The site on this target sets a mixed chemical problem. Positively charged arginines crowd around a greasy, sulfur-rich patch of methionines and tyrosines, so a binder has to satisfy charge and cover oily surface within the same small footprint. The target is gamma-crystallin M3-like from Percomorphaceae, a member of a family of structural proteins of the eye lens. The binder is a 64-residue minibinder built from helices. Every structure here, and every gain, loss or tie, is a computed estimate and not a measurement.

Target sequence: MTSTGMNMMSKIIFYEEKNFQGRSYECMSDCPDMSSYLSRCHSCRVERGCFMVYDRNNYMGNQYFMRRGEYSDYMSMMGMSDSIRSCRMIPMHRGSYRMRIYERENFGGQMSELMDDCDNVMDRFRMSNCMSCNVMEGHWLMYEQPQYRGRMMYVRPGEYRNFMNMGNSNMRFMSMRRITDSCY

Starting binder: MIDFRKLNIEDFERLFAYAVKTKDRVLASMMDLFLEKKAFDSEEDNKKVAKLLEKIEEFLDKNQ

Predicted complex (target, then binder):
Amino acid sequence: MTSTGMNMMSKIIFYEEKNFQGRSYECMSDCPDMSSYLSRCHSCRVERGCFMVYDRNNYMGNQYFMRRGEYSDYMSMMGMSDSIRSCRMIPMHRGSYRMRIYERENFGGQMSELMDDCDNVMDRFRMSNCMSCNVMEGHWLMYEQPQYRGRMMYVRPGEYRNFMNMGNSNMRFMSMRRITDSCY
Amino acid sequence: MIDFRKLNIEDFERLFAYAVKTKDRVLASMMDLFLEKKAFDSEEDNKKVAKLLEKIEEFLDKNQ
């Protein structure tokens, strides 16, 4: 097997038309601006790994987590935009998960530390929400509503003094979960 | 074409049973993507979604 190292590489294929038709663009890492390759995107396949896809360039806008699978018509079936503009490869993480969540922006208010999934910050910590966080280890998905519902945001190790992904400061998270390595 | 935005949780449960019976990995993938973040009106329904997602993801993992 001459491509043993390549078998572990993440890969997503975007298609201009639904049902995996039309021009395609293959990506094995991050892409900050897909408009250089496709004018639209109506279907995709994740062949290996996990990806976040974004409806604006530079990893902005609405975010969608895509694990290995075949996504044939997300515009017609779920109203997702045909304007996927960027994507980010989610690297496999082994080891512990750790983050600190804060009630207010800029690490203000009550702080709680997580090493595992949290389905409701109010129930578990008596926190009204999370408006900033410090991710020490692992990769996580954060959700605006409890039980991993609502708009999502992907976070990786680093400091997040606010969540201005949509160009406003009103994103507040109620639940978050680890991204585990089941995608390979 | 099915518009997932018009379905309630019981519809998704039936649709998943259909996907399992027919081994439709594409339908299951689409359901997983939509339900990953869909918020229903009641907290009870959202808890049912969590359980359904576990089943969908097991199906996709085992039927590669």

In the starting model, helix 2 of the binder does most of the work. Its Leu33 covers target Met66, Tyr71 and Met78, and its Met30 lies against target Tyr71, Tyr74, Met77 and Met78. Binder Asp32 and Glu36 pair with target Arg67, and Glu36 also reaches target Arg177. The N-terminal loop adds Phe4 against target Met77, while helix 3 brings Glu57 to target Arg67. Each step below changes the template, meaning the best design so far, and is compared with it.

The first step combines phenylalanine 34 to leucine, lysine 38 to arginine, valine 49 to threonine and glutamate 57 to arginine. The binder with these swaps is predicted to underperform the template, which stays as it is. Before the change, Phe34 covers target Met78, the backbone of residue 38 hydrogen-bonds to target Arg149, Val49 grazes that same arginine, and Glu57 forms a salt bridge with target Arg67. Afterwards the model finds no reliable placement, so no new contacts can be read. Arginine at 57 would set positive charge against positive charge, a plausible handicap, but the swaps are not separated.

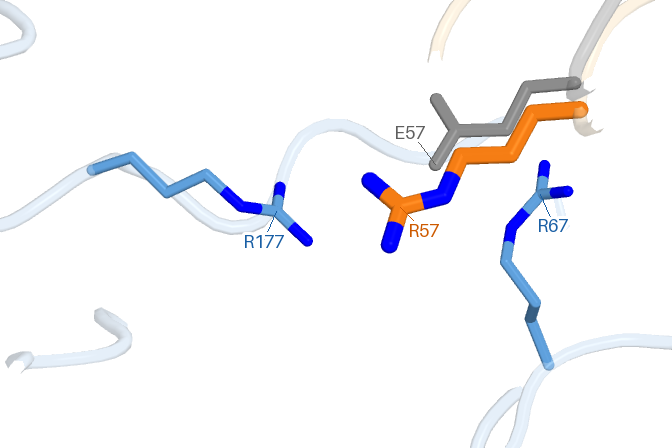
Glutamate 57 to arginine on the binder, with the old side chain in gray, the new one in orange, and target residues Arg67 and Arg177 in blue. Dashes in these pictures mark polar contacts in a single prediction; only those that persist from model to model count as bonds in the text.

The next step is a single swap in the N-terminal loop, arginine 5 to tyrosine. If the binder takes it on, its engagement with the target is predicted to be impaired, and the template is kept. Arg5 lies against target Met78 and Gly79; with tyrosine, the model no longer docks the binder with confidence. Tyrosine can also rest on methionine, so the contacts do not explain the loss.

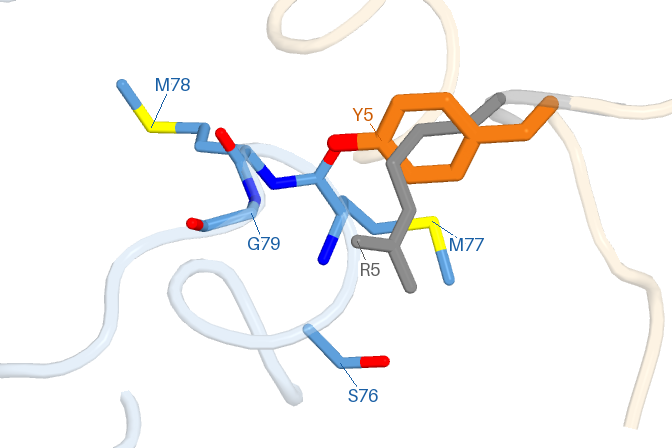
Arginine 5 to tyrosine on the binder, beside target residues Ser76, Met77, Met78 and Gly79.

Now methionine 1 to isoleucine, phenylalanine 4 to arginine, leucine 35 to aspartate and glutamate 36 to isoleucine go in together. The mutant should bind the target far less avidly than the template, by the model's estimate, and none of the swaps is kept. Met1 and Phe4 both cover target Met77, and Phe4 also shares a backbone hydrogen bond with it. On helix 2, the backbones of Leu35 and Glu36 bond to target Arg149, while the Glu36 side chain serves target Arg67, Arg177 and Tyr143. No dependable interface survives. One likely contributor is the charged arginine replacing a greasy ring beside Met77, though the group hides each swap's share.

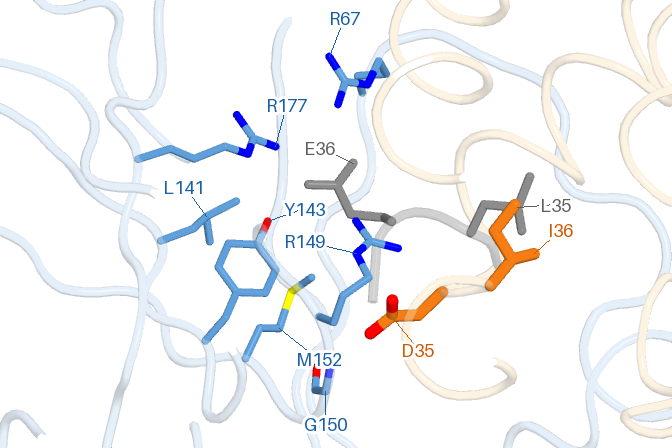
Glutamate 36 to isoleucine and leucine 35 to aspartate, laid onto the earlier design's pose, near target residues Arg67, Leu141, Tyr143, Arg149, Gly150, Met152 and Arg177.

On helix 3, alanine 50 to glutamate is tried alone. It is expected to raise affinity for the target, and it is carried forward into the template. Ala50 has no lasting contact with the target, whereas Glu50 forms salt bridges with target Arg149 and Arg177. The probable reason is simple: a negative charge now sits where the target is positive. Elsewhere, binder Met30 also comes to rest against target Asp73.

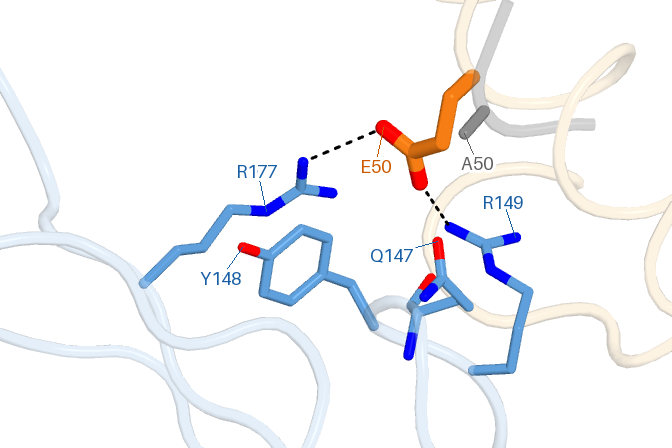
Alanine 50 to glutamate on the binder, with target residues Gln147, Tyr148, Arg149 and Arg177.

Also on helix 3, leucine 53 to isoleucine was evaluated for its effect on binding, and the predicted call is unfavorable. The template keeps its leucine. Both side chains only graze target Arg149, and they are equally greasy and nearly the same size. The contacts give no explanation for the drop.

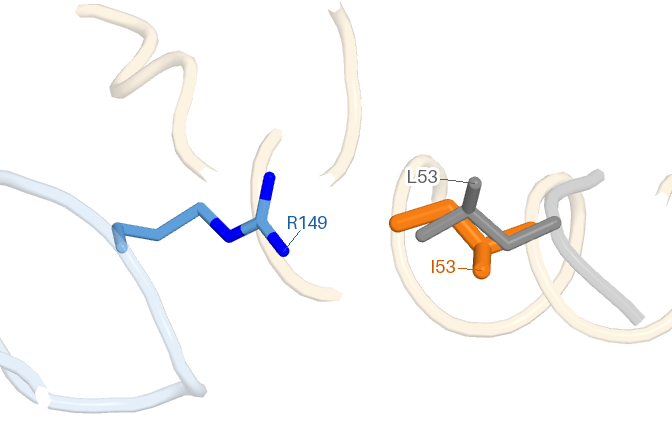
Leucine 53 to isoleucine on the binder, with target residue Arg149.

Consider glutamate 36 to proline, on helix 2, which in the model worsens binding severely; it is dropped. In this template, Glu36 pairs with target Arg177, hydrogen-bonds to target Tyr143, lies against target Met152 and bonds through its backbone to target Arg149. With proline, the docked arrangement can no longer be trusted. Proline fits poorly within a helix, which is probably the trouble.

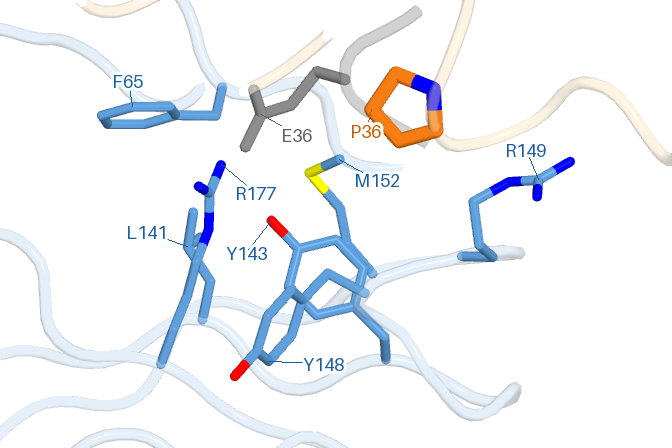
Glutamate 36 to proline on the binder, surrounded by target residues Phe65, Leu141, Tyr143, Tyr148, Arg149, Met152 and Arg177.

The following step groups phenylalanine 4 to tyrosine, aspartate 32 to asparagine, glutamate 36 to phenylalanine and leucine 53 to aspartate. The binder with this set is predicted to fall far short of the template, which goes on unchanged. Phe4 had covered target Met77, Asp32 had lightly touched target Arg67, Glu36 had held target Arg177 and Tyr143, and Leu53 had grazed target Arg149. The new model offers no trustworthy contacts to set against these. Nothing here shows which swap does the damage, so phenylalanine at 36 cannot be judged from this result.

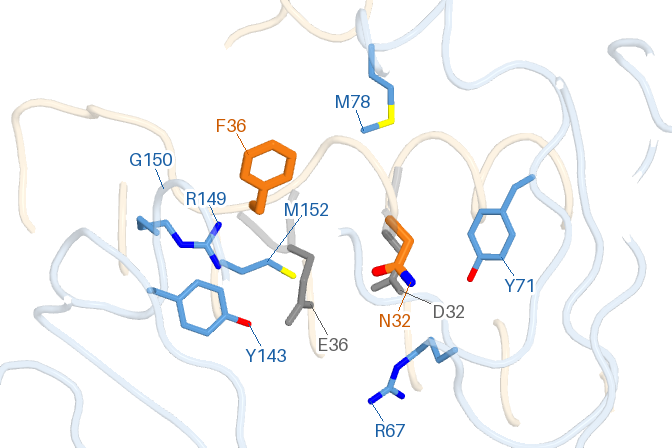
Glutamate 36 to phenylalanine and aspartate 32 to asparagine, laid onto the earlier design's pose, near target residues Arg67, Tyr71, Met78, Tyr143, Arg149, Gly150 and Met152.

Next come methionine 30 to asparagine, glutamate 50 to phenylalanine, glutamate 57 to tryptophan and glutamine 64 to tyrosine. With them, engagement with the target is predicted to be impaired, and all four are set aside. Asn30 gains hydrogen bonds to target Ser72 but gives up target Asp73 and Tyr74. Phe50 lies on target Tyr148 and Arg177 in place of its salt bridges, and Trp57 covers target Arg67 and Arg177 without the old charge pairing. Tyr64 stays on target Arg68, as glutamine did. Losing acids that face arginines may well be the cost, but the swaps arrive together.

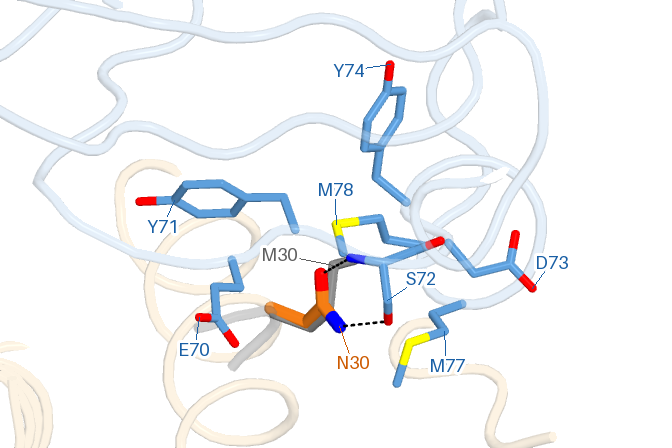
Methionine 30 to asparagine on the binder, with target residues Glu70, Tyr71, Ser72, Asp73, Tyr74, Met77 and Met78.

Serine 29 to lysine, on helix 2, is tested alone. The mutant should bind the target far less avidly than the template, according to the prediction, so serine stays. Ser29 nestles against target Gly69, Glu70 and Tyr71, and its side chain hydrogen-bonds to the backbone of Glu70. Lysine leaves the model without a settled interface. The much larger side chain probably does not fit where serine sat.

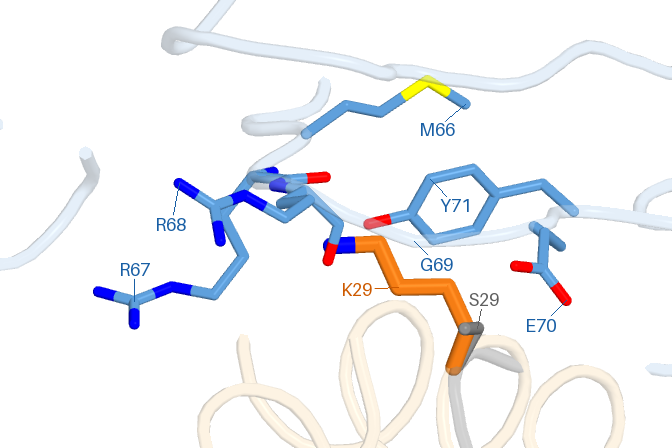
Serine 29 to lysine, laid onto the earlier design's pose, with target residues Met66, Arg67, Arg68, Gly69, Glu70 and Tyr71.

At the start of helix 3's stretch of the chain, glutamate 43 to asparagine is another single swap. It is expected to lower affinity for the target, and it is not adopted. Neither residue holds a lasting contact with the target, so the interface does not account for the result.

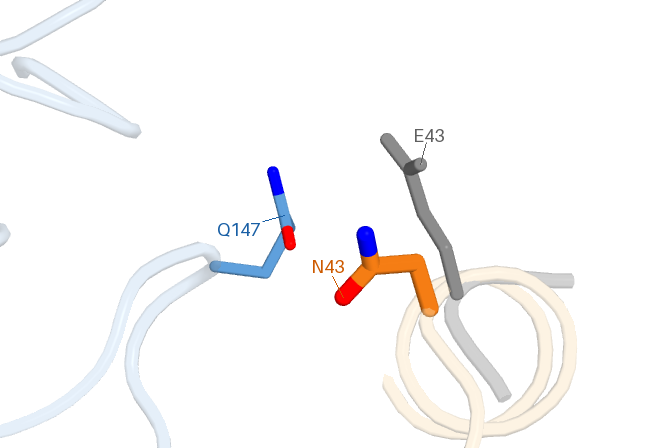
Glutamate 43 to asparagine on the binder, with target residue Gln147.

Methionine 30 to histidine, lysine 38 to histidine, aspartate 45 to alanine and glutamine 64 to aspartate were evaluated together, and the predicted call is favorable. All four pass into the template. His30 still lies against target Tyr71, Asp73, Tyr74 and Met77, and its side chain now hydrogen-bonds to the backbone of target Ser72 and Asp73. Residue 38 keeps its backbone bond to target Arg149, residue 45 touches nothing before or after, and Asp64 leaves target Arg68. There are losses too, including the salt bridge from binder Glu50 to target Arg177. Histidine's mix of aromatic and polar character may suit position 30, but the gain belongs to the set.

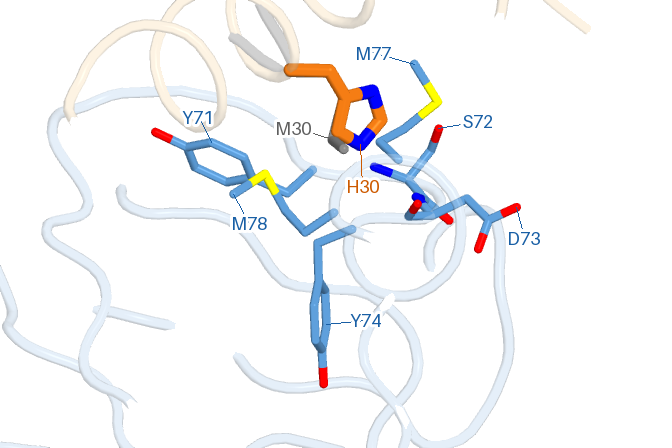
Methionine 30 to histidine on the binder, among target residues Tyr71, Ser72, Asp73, Tyr74, Met77 and Met78.

Consider aspartate 32 to histidine, glutamate 36 to phenylalanine, lysine 37 to arginine and lysine 55 to arginine, a set which tends to improve binding in the model. The template takes on all of them. His32 covers target Phe65 and Arg67 in place of a salt bridge. Phe36 gives up its charge pairs but lies against target Phe65, Leu141, Met152 and Arg177, keeping the backbone bond to Arg149. Arg37 repeats lysine's contacts, and residue 55 has none. On helix 3, Glu50 regains target Arg177 and Asp61 pairs with target Arg67, while Glu57 loses its salt bridge there. A greasy ring plausibly suits the oily neighbors of position 36, although the same swap sat in a heavily losing set earlier.

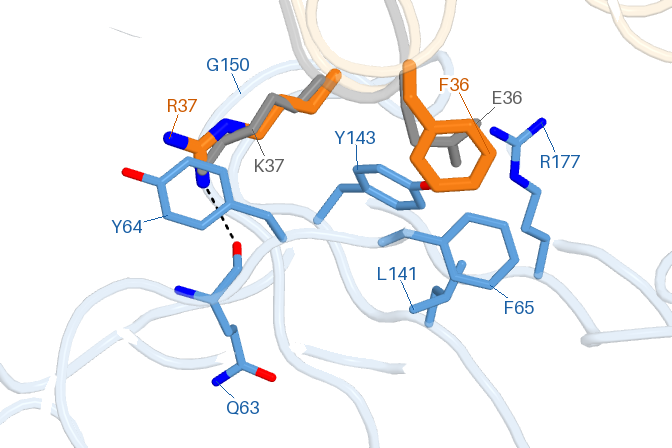
Lysine 37 to arginine and glutamate 36 to phenylalanine on the binder, with target residues Gln63, Tyr64, Phe65, Leu141, Tyr143, Gly150 and Arg177.

The next set is histidine 30 to arginine, phenylalanine 36 to asparagine, histidine 38 to aspartate and aspartate 61 to glutamate. The binder with these swaps is predicted to do far worse than the template, which holds. At stake are the hydrogen bonds of His30 to target Ser72 and Asp73, the greasy cover from Phe36, the backbone bond at 38 and the salt bridge from Asp61 to target Arg67. None can be traced reliably afterwards. Polar asparagine is a likely poor match for target Phe65, Leu141 and Met152, but its share is not isolated.

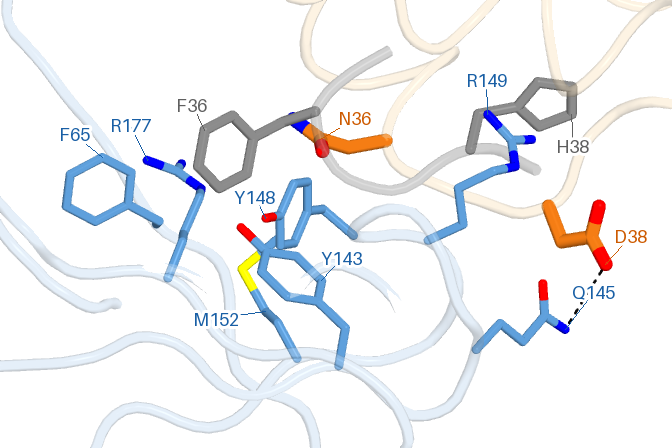
Phenylalanine 36 to asparagine and histidine 38 to aspartate on the binder, near target residues Phe65, Tyr143, Gln145, Tyr148, Arg149, Met152 and Arg177.

Isoleucine 2 to phenylalanine, histidine 32 to glycine, leucine 33 to valine and glutamate 57 to arginine follow. If the binder takes them on, its engagement with the target is predicted to be severely impaired, and the template is retained. This time the contacts remain readable. Gly32 touches nothing steadily, Val33 loses target Met66 and Tyr74, and the backbone bonds from 35 and 36 to target Arg149 vanish. Arg57 gains target Ser182 but crowds Arg67 with like charge, while Phe2 grazes target Met77 just as isoleucine did. Smaller side chains on helix 2 probably leave the target less well covered, though the blame stays shared.

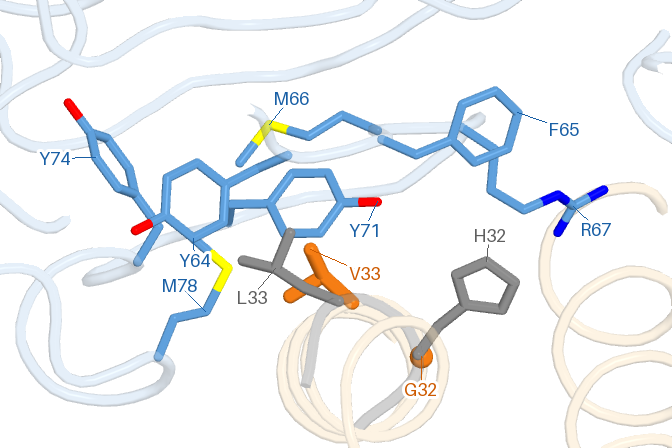
Leucine 33 to valine and histidine 32 to glycine on the binder, with target residues Tyr64, Phe65, Met66, Arg67, Tyr71, Tyr74 and Met78.

Phenylalanine 36 to asparagine returns, now with valine 49 to leucine, leucine 53 to phenylalanine and leucine 60 to glutamate. The mutant should bind the target far less avidly than the template, again as a prediction, and nothing is kept. Phe36 is the main contact at risk; residues 49 and 53 only brush target Arg149, and Leu60 brushes Arg68. The model cannot place the changed binder securely. Asparagine's polarity is again a reasonable suspect at 36, but it has never been tried alone.

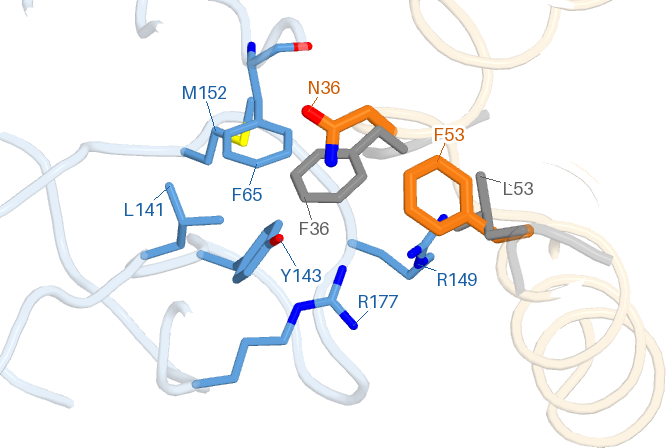
Phenylalanine 36 to asparagine and leucine 53 to phenylalanine, laid onto the earlier design's pose, near target residues Phe65, Leu141, Tyr143, Arg149, Met152 and Arg177.

The best design overall is the template formed when His32, Phe36, Arg37 and Arg55 joined Glu50, His30, His38, Ala45 and Asp64. It is predicted to be far better than the starting binder, with a confidently modelled interface.

Final binder: MIDFRKLNIEDFERLFAYAVKTKDRVLASHMHLFLFRHAFDSEEANKKVEKLLERIEEFLDKND

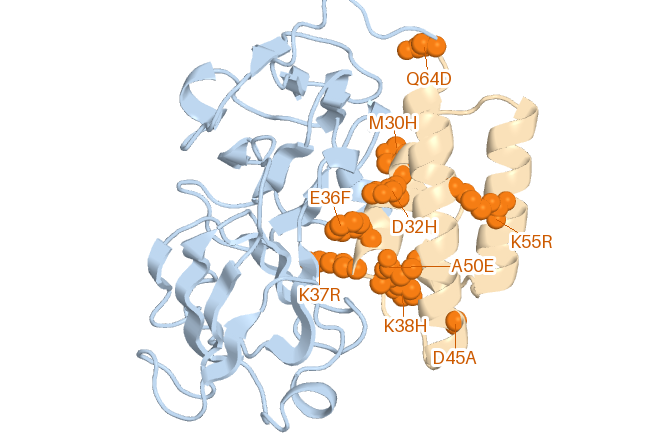
The whole final complex, with the target in pale blue, the binder in pale orange, and the side chains that differ from the start as orange spheres.

What this target wants, as far as the predictions go, is a greasy and aromatic helix 2 flanked by acids on helix 3. Glutamate at 50 is the best-supported change, since it was favored alone and answers target Arg149 and Arg177. Acids also look useful at 61, facing target Arg67, and at 64, where the final model pairs aspartate with target Arg68. At 57, glutamate is the safer choice, because both arginine and tryptophan appeared only in losing sets.

On helix 2, position 29 wants to stay small: lysine alone is strongly disfavored. Leucine at 33 covers the methionine and tyrosine patch, and histidine at 30 and 32 appears in winning sets. Position 36 favors phenylalanine in the final setting, with doubt left by its earlier failure in other company; proline there is strongly disfavored, and asparagine is suspect. In the N-terminal loop, the predictions favor keeping Arg5, and probably Phe4 against target Met77. Leu53 and Glu43 are also better left alone, even though their contacts do not say why.